Antibody variants against Norrin

Target, human Norrin: KTDSSFIMDSDPRRCMRHHYVDSISHPLYKCSSKMVLLARCEGHCSQASRSEPLVSFSTVLKQPFRSSCHCCRPQTSKLKALRLRCSGGMRLTATYRYILSCHCEECNS

Starting Fv, with heavy (HC) and light (LC) chains each numbered sequentially: VH: QVQLVQSGAEVKKPGASVKVSCKAFGYTFTDYYIHWVRQAPGQGLEWVGWIIPEEGLDNYAQKFQGRVTMTRDTSISTAYMELSRLRSDDTAVYYCARSEWGDNFYLYFDYWGQGTMVTVSS VL: DIQMTQSPSSVSASVGDRVTIACRASQSVKNFLNWYQQRPGKAPQLLIYAASSLQSGVPSRFSGSGSGTDFTLTINSLQPEDFATYYCQQGSSAITTFGGGTKLEIK

Modelled complex:
Amino acid sequence: KTDSSFIMDSDPRRCMRHHYVDSISHPLYKCSSKMVLLARCEGHCSQASRSEPLVSFSTVLKQPFRSSCHCCRPQTSKLKALRLRCSGGMRLTATYRYILSCHCEECNS
Amino acid sequence: QVQLVQSGAEVKKPGASVKVSCKAFGYTFTDYYIHWVRQAPGQGLEWVGWIIPEEGLDNYAQKFQGRVTMTRDTSISTAYMELSRLRSDDTAVYYCARSEWGDNFYLYFDYWGQGTMVTVSS
Amino acid sequence: DIQMTQSPSSVSASVGDRVTIACRASQSVKNFLNWYQQRPGKAPQLLIYAASSLQSGVPSRFSGSGSGTDFTLTINSLQPEDFATYYCQQGSSAITTFGGGTKLEIK
């Protein structure tokens, strides 16, 4: 309660990139696992969700509402490959996107 | 010969910022993380954060979030750590150190810089 | 964050003694545990990585053991130049952490 911080630019809840480490192995084959540094986007965006009425000058209102939301999503990323050594001399390649930056954008596809 | 050479000692007042440099020699700068580790007088080692020079990606200890910025200039193989809103308890020797950036994640520091003393006093 | 606890915080020993330093992690770090030596006024130097692998140029009297949460550093036949502070460090997570250190004093 004492020393409550209200540092606006350092709000840890805002949309940001966060690093974590995961151990990657194949679900079916016996492969040596690898420790992989990954990133995720998470956090709050302003105007996270909004639904607004649409006004129509026609006698039929086909779409009564316009909805929008803002989501914390990858802005830039890099394709990376991971190779696992498996039993019988087999090698498997997995690919994934390493997130370089995050931003808030509309959730629309 | 792998070597990390840091900038010289700094004396700062509370509230100021400091920027320490770490120049790398004898290896491919973009193949290694650069870490910053500090040590207050008579105290243990405290990790501040890392940067991946190729991408400029950074990661900081929670304690320093919002006050530290790590950058690099790959053209001169140099990493930087800037710490803002300095307090007297930020007085420490600041070391840079490298760890290999490869397929397998595992952080260990095989080469260290000589250290930069940062003194924060009124 | 993974907390690293070293014991003892200091130890006095004589030249030729065998010294053992302990390090405990608050959760498993597998074998991603490193040991560093720091002589007074100098930067730390890597001694052991991957719990038991000896760094190039480090004398064979140094050895490491353990996995998971409990690790030890052993110095056999202690030499005068081994007077230093020793740190463990986990390298398994995106946020790495050090133990509090063990100061080795030679009687």

All structures and binding outcomes here are predictions, with no experiment behind them.

The first variant changes L to D at HC position 57, N to K at HC 104 and A to W at LC 94. Under these replacements, predicted binding is far worse than for the starting design. Originally, HC L57 rests on Norrin Y98 and L100, HC N104 hydrogen-bonds to the Norrin M35 backbone, and LC A94 meets Norrin H19. The variant cannot be placed reliably, so its contacts offer no explanation. The start remains the running best.

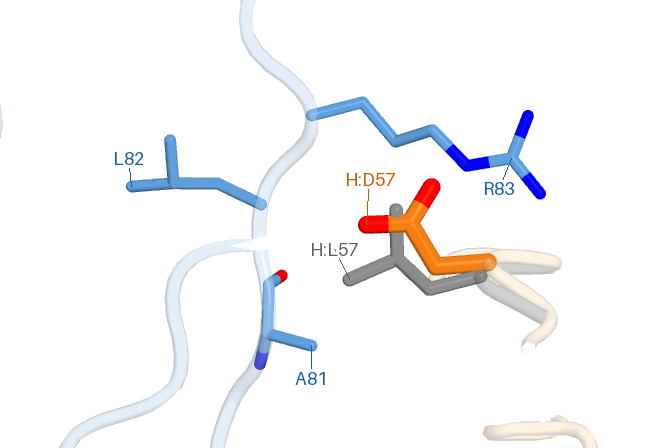
L to D at HC 57 near Norrin A81, L82 and R83, with the old binder laid onto the new pose (old side chain gray, new orange, target blue). The close-ups each come from a single predicted structure, whose polar contacts are dashed; only those that persist from model to model count as bonds in the text.

Next come F to L at HC 105, F to L at LC 32 and S to Y at LC 92. By the model's reckoning, this variant is a far weaker binder than the running best, and it is dropped. HC F105 in CDR-H3 had covered Norrin V21, M35, V36 and L37, with LC F32 also against M35 and LC S92 only grazing the patch. Shrinking two aromatics may leave this hydrophobic surface poorly covered, but there is no trustworthy pose to check.

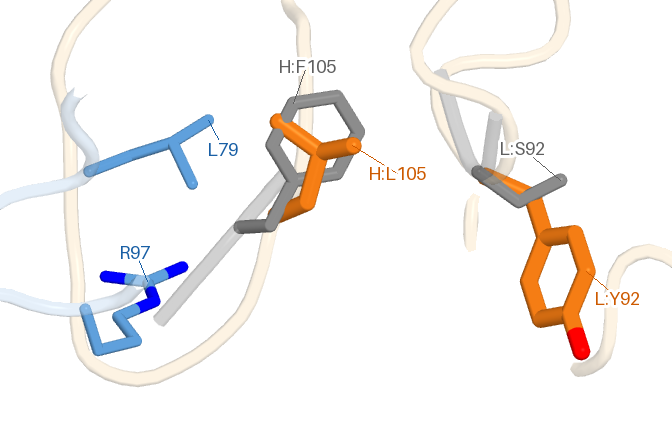
F to L at HC 105 and S to Y at LC 92, with Norrin L79 and R97 and the old binder overlaid on the new pose.

The following variant takes D to E at HC 103, N to E at HC 104 and K to R at LC 30. Put simply, it is predicted to stick to Norrin more tightly. Where HC D103 hardly reached the target, E103 forms a salt bridge with Norrin K34, lies against L82 and hydrogen-bonds to the R83 backbone. HC 104 trades its bond to the Norrin M35 backbone for packing on K34, and LC R30 settles on Norrin M35. Longer acidic side chains plausibly suit this basic patch, though no replacement is isolated. All three carry forward.

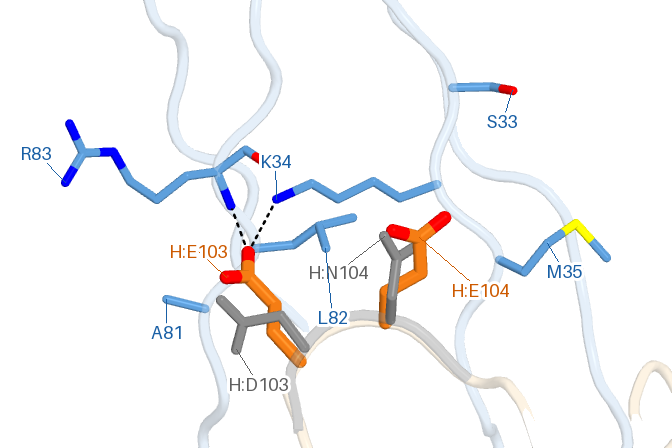
D to E at HC 103 and N to E at HC 104, beside Norrin K34, M35, L82 and R83.

On that background come E to W at HC 55, E to L at HC 104 and S to V at LC 92. With these replacements, modelled binding is worse. HC W55 in CDR-H2 spreads over Norrin K78, K80, Y98 and L100 but gives up the salt bridge to K78. HC L104 still meets Norrin K34, LC V92 stays marginal, and HC F105 loses its packing on Norrin M35. Removing two acids beside lysines may cost more than the added packing returns. The running best stands.

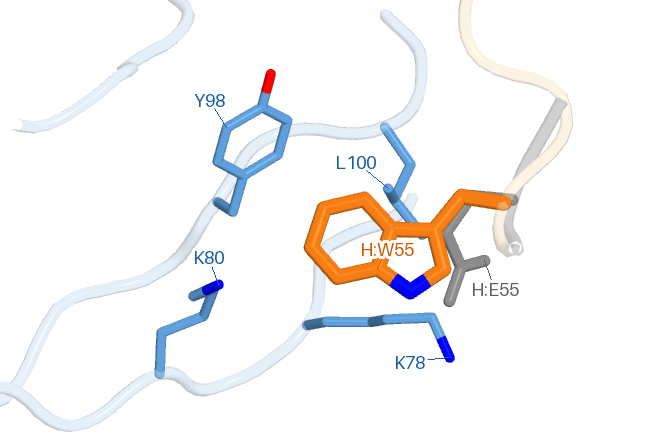
E to W at HC 55, with Norrin K78, K80, Y98 and L100.

Another variant combines L to F at HC 57, E to Q at HC 104 and R to T at LC 30. The model rates it a far weaker binder than the running best. The old residues lay against Norrin Y98 and L100, K34, and M35, respectively. The new complex is too uncertain to show what becomes of these contacts, and none of the replacements is kept.

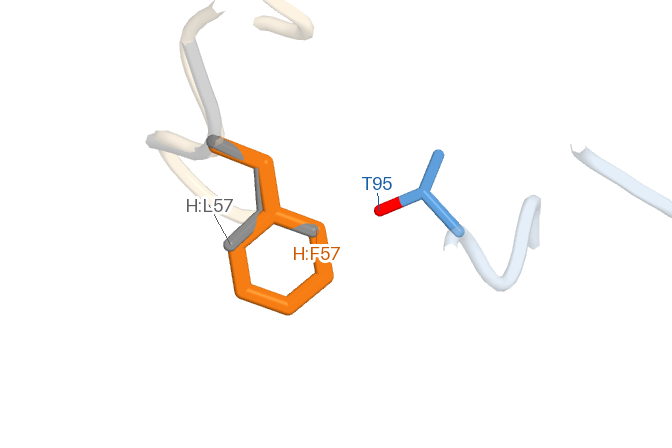
L to F at HC 57 near Norrin T95, with the old binder overlaid on the new pose.

The next set is E to D at HC 104, R to K at LC 30 and S to G at LC 92. In short, the binder is expected to hold less tightly. HC D104 bonds to the Norrin M35 backbone instead of packing on K34, LC K30 only brushes Norrin S23 and M35, and LC 92 stays peripheral. The unchanged HC E103 also loses Norrin K34, L82 and R83. This suggests a shift in CDR-H3, without establishing the cause of the decline. The set is discarded.

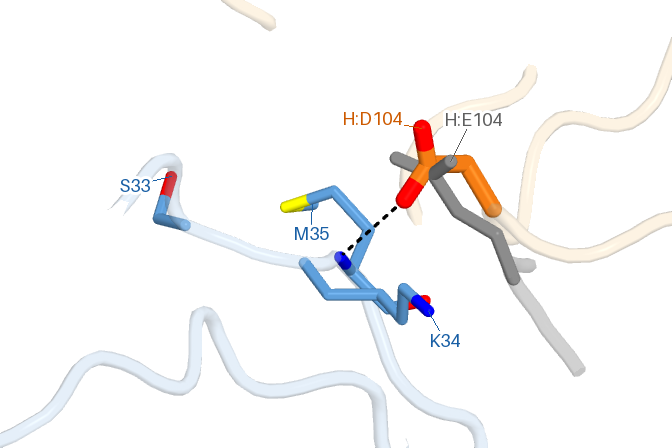
E to D at HC 104, with Norrin S33, K34 and M35.

Three replacements then fall in CDR-H2: E to D at HC 55, L to G at HC 57 and D to I at HC 58. Under them, computed binding is better. The acid at HC 55 switches its salt bridge from Norrin K78 to R17, hydrogen-bonds to Y98 and touches L100. HC G57 gives up the leucine's packing on those last two residues, and HC 58 loses a backbone hydrogen bond to Norrin H19. Removing the leucine may make room for the acid's new position. The three together enter the running best.

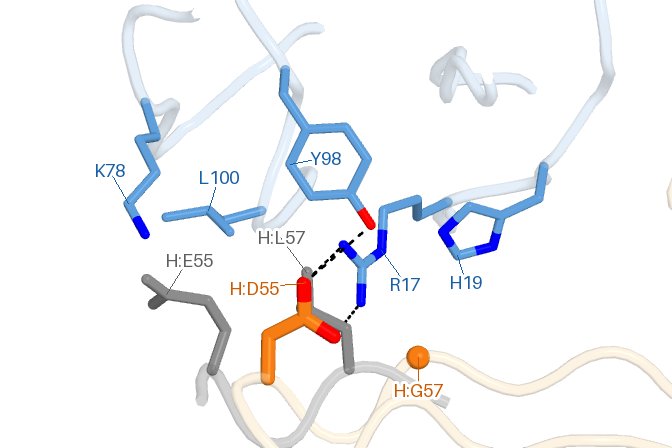
E to D at HC 55 and L to G at HC 57, among Norrin R17, H19, K78, Y98 and L100.

The next variant pairs D to E at HC 55 with S to G at LC 92. By the model's reckoning, it is a stronger binder than the running best. HC E55 keeps the aspartate's contacts with Norrin R17, Y98 and L100 and adds packing against Y98, perhaps through its extra methylene. LC G92, like the serine, only skims Norrin V21 and M35, though it may still contribute. Both are kept.

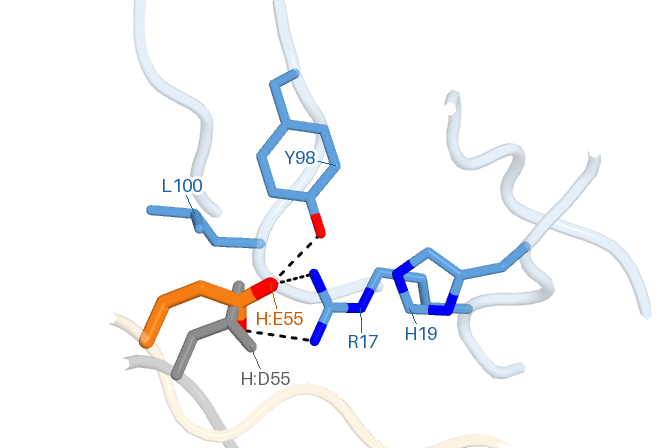
D to E at HC 55, with Norrin R17, H19, Y98 and L100.

W to L at HC 50 then accompanies F to G at HC 105. Put simply, the pair is predicted to make the binder stick far less tightly. HC W50 had leaned on Norrin H19 and L37, and HC F105 on the hydrophobic patch that includes L37. No dependable pose emerges, so lost aromatic packing is only a likely explanation. Both aromatics stay.

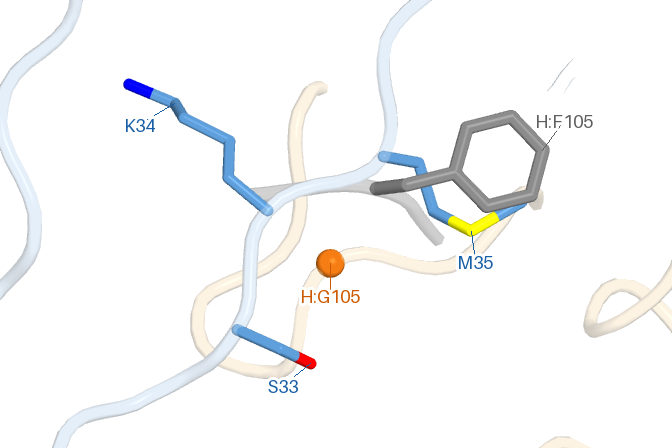
F to G at HC 105 near Norrin S33, K34 and M35, with the old binder overlaid on the new pose.

Next are E to D at HC 55 and E to L at HC 100. Under this pair, predicted binding is worse. HC D55 retains its polar contacts but no longer packs against Norrin Y98, and neither does HC W101. HC 100 has no lasting target contact as either residue. The result fits a preference for the longer acid at HC 55, although an indirect effect from HC 100 is possible. Neither is adopted.

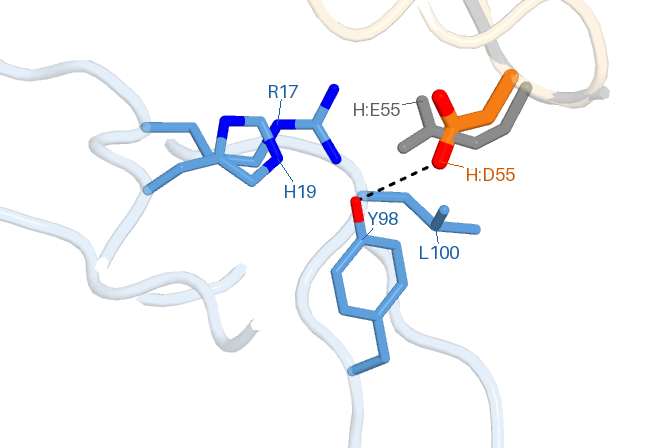
E to D at HC 55, with Norrin R17, H19, Y98 and L100.

The following variant has E to D at HC 103 and R to K at LC 30. The model judges it about as good a binder as the running best, which stays in place. HC D103 loses the glutamate's salt bridges to Norrin K34 and R83 and makes only glancing contact. LC K30 keeps a hydrogen bond to Norrin S23 but leaves M35. New packing of LC A94 on Norrin H19 and Y20 may compensate, or the salt bridges may contribute little here.

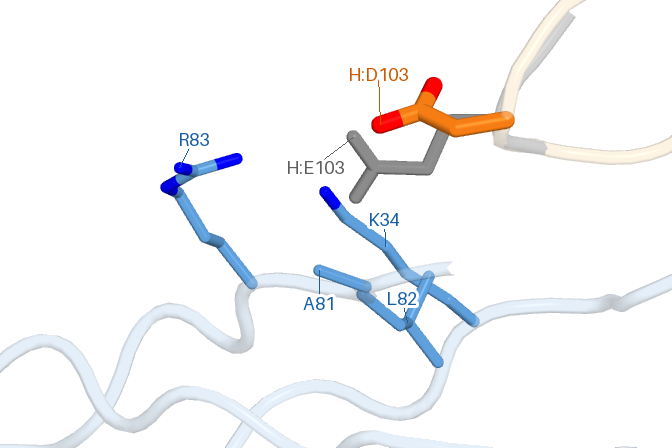
E to D at HC 103, with Norrin K34, A81, L82 and R83.

F to L at HC 105 now comes with R to T at LC 30. In plain terms, the modelled binder holds Norrin less tightly. HC L105 preserves the backbone hydrogen bond with Norrin M35 and packing on V21 and L37, but no longer covers M35 and V36. LC T30 loses the arginine's contacts with Norrin S23 and M35. Both replacements uncover the same methionine, a plausible reason for the decline, and both are dropped.

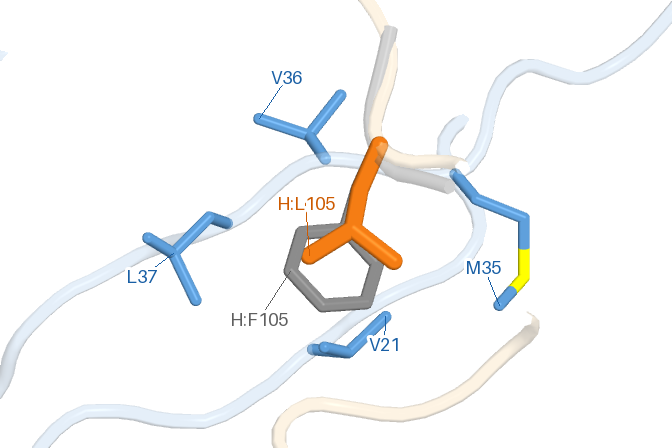
F to L at HC 105, with Norrin V21, M35, V36 and L37.

Another pair is G to L at HC 57 and E to D at HC 103. With these, computed binding is far worse. HC L57 returns to Norrin Y98 and L100, while HC E55 swings from Norrin R17 back to K78. HC E54 loses its own bridge to that lysine, and HC Y33 leaves Norrin L37. HC D103 holds Norrin K34 and L82 but not R83. Since that aspartate was tolerated earlier, the leucine is the likelier cause, apparently by displacing HC E55. The running best is unchanged.

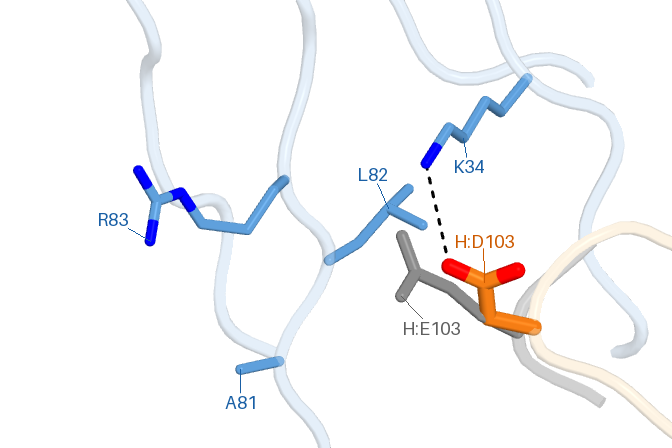
E to D at HC 103, shown against Norrin K34, A81, L82 and R83.

E to D at HC 103 is then joined by E to N at HC 104. By the model's reckoning, this variant binds about as well as the running best, and it does not replace it. Both shorter side chains merely brush the region around Norrin K34, while LC A94 gains contact with Norrin Y20. Again the HC 103 salt bridges seem dispensable on this background, as does the packing of HC W101 on Norrin Y98, which also disappears.

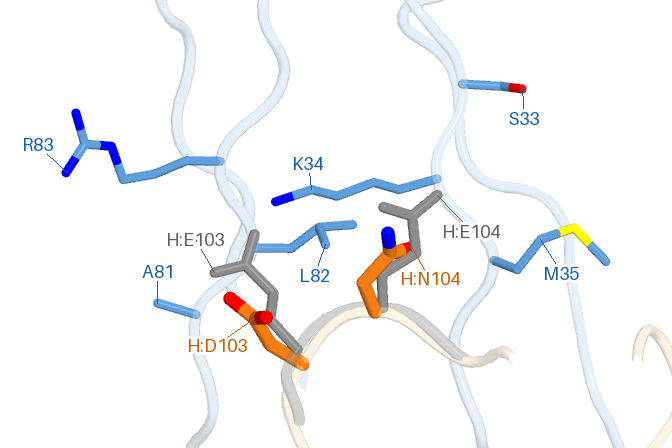
E to D at HC 103 and E to N at HC 104, beside Norrin K34, M35, L82 and R83.

A further variant carries E to D at HC 55, R to S at LC 30 and N to S at LC 31. Put simply, it is predicted to stick less tightly, and it is set aside. HC D55 again loses packing on Norrin Y98, and LC S30 falls short of Norrin S23 and M35. LC 31 makes no stable contact before or after. Either loss could matter, and their shares cannot be separated.

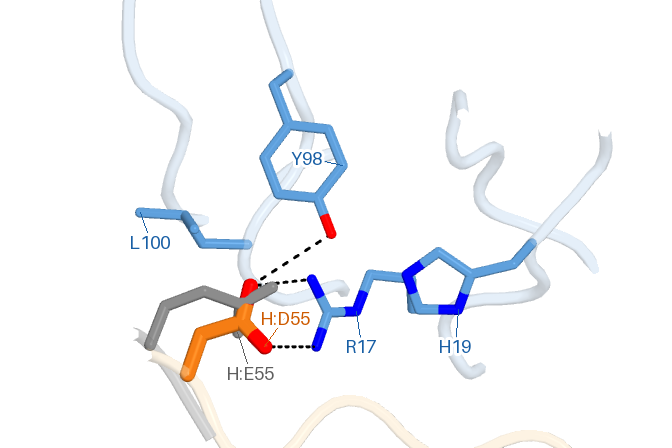
E to D at HC 55, shown against Norrin R17, H19, Y98 and L100.

The overall best is the variant that introduced D to E at HC 55 and S to G at LC 92: VH: QVQLVQSGAEVKKPGASVKVSCKAFGYTFTDYYIHWVRQAPGQGLEWVGWIIPEEGGINYAQKFQGRVTMTRDTSISTAYMELSRLRSDDTAVYYCARSEWGEEFYLYFDYWGQGTMVTVSS VL: DIQMTQSPSSVSASVGDRVTIACRASQSVRNFLNWYQQRPGKAPQLLIYAASSLQSGVPSRFSGSGSGTDFTLTINSLQPEDFATYYCQQGGSAITTFGGGTKLEIK

It differs from the start by HC G57, I58, E103 and E104 and LC R30 and G92. Its predicted binding is far better than the start's, with moderate confidence in the modelled interface.

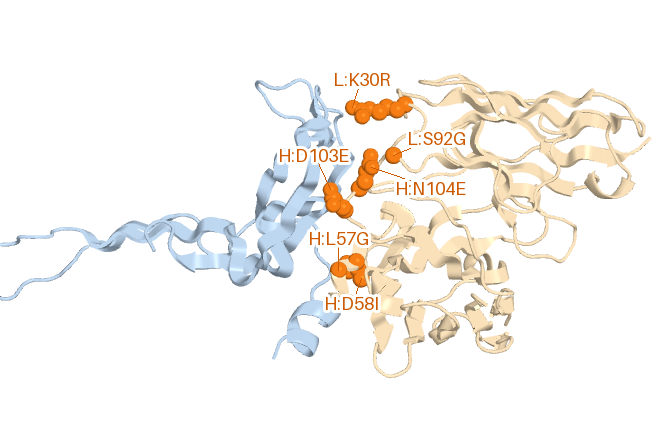
The whole final complex, with Norrin pale blue, the binder pale orange and side chains that differ from the start as orange spheres.

The predictions favor aromatic cover for Norrin's hydrophobic strands: HC F105 over V21, M35, V36 and L37, supported by HC Y33, HC W50 and LC F32. In CDR-H2 they favor glutamate at HC 55 reaching Norrin R17, Y98 and L100, with glycine at HC 57 apparently leaving room and HC E54 pairing with Norrin K78. A long basic side chain suits LC 30, near Norrin S23 and M35. Glutamates at HC 103 and 104 fit the region around Norrin K34 and R83, though aspartate at HC 103 and asparagine at HC 104 serve about equally in the final background. Judging from replacements made in combination, the things to avoid are smaller residues in place of the central aromatics, bulk at HC 57, short side chains at LC 30, and hydrophobic residues in place of the acids that face Norrin's basic groups.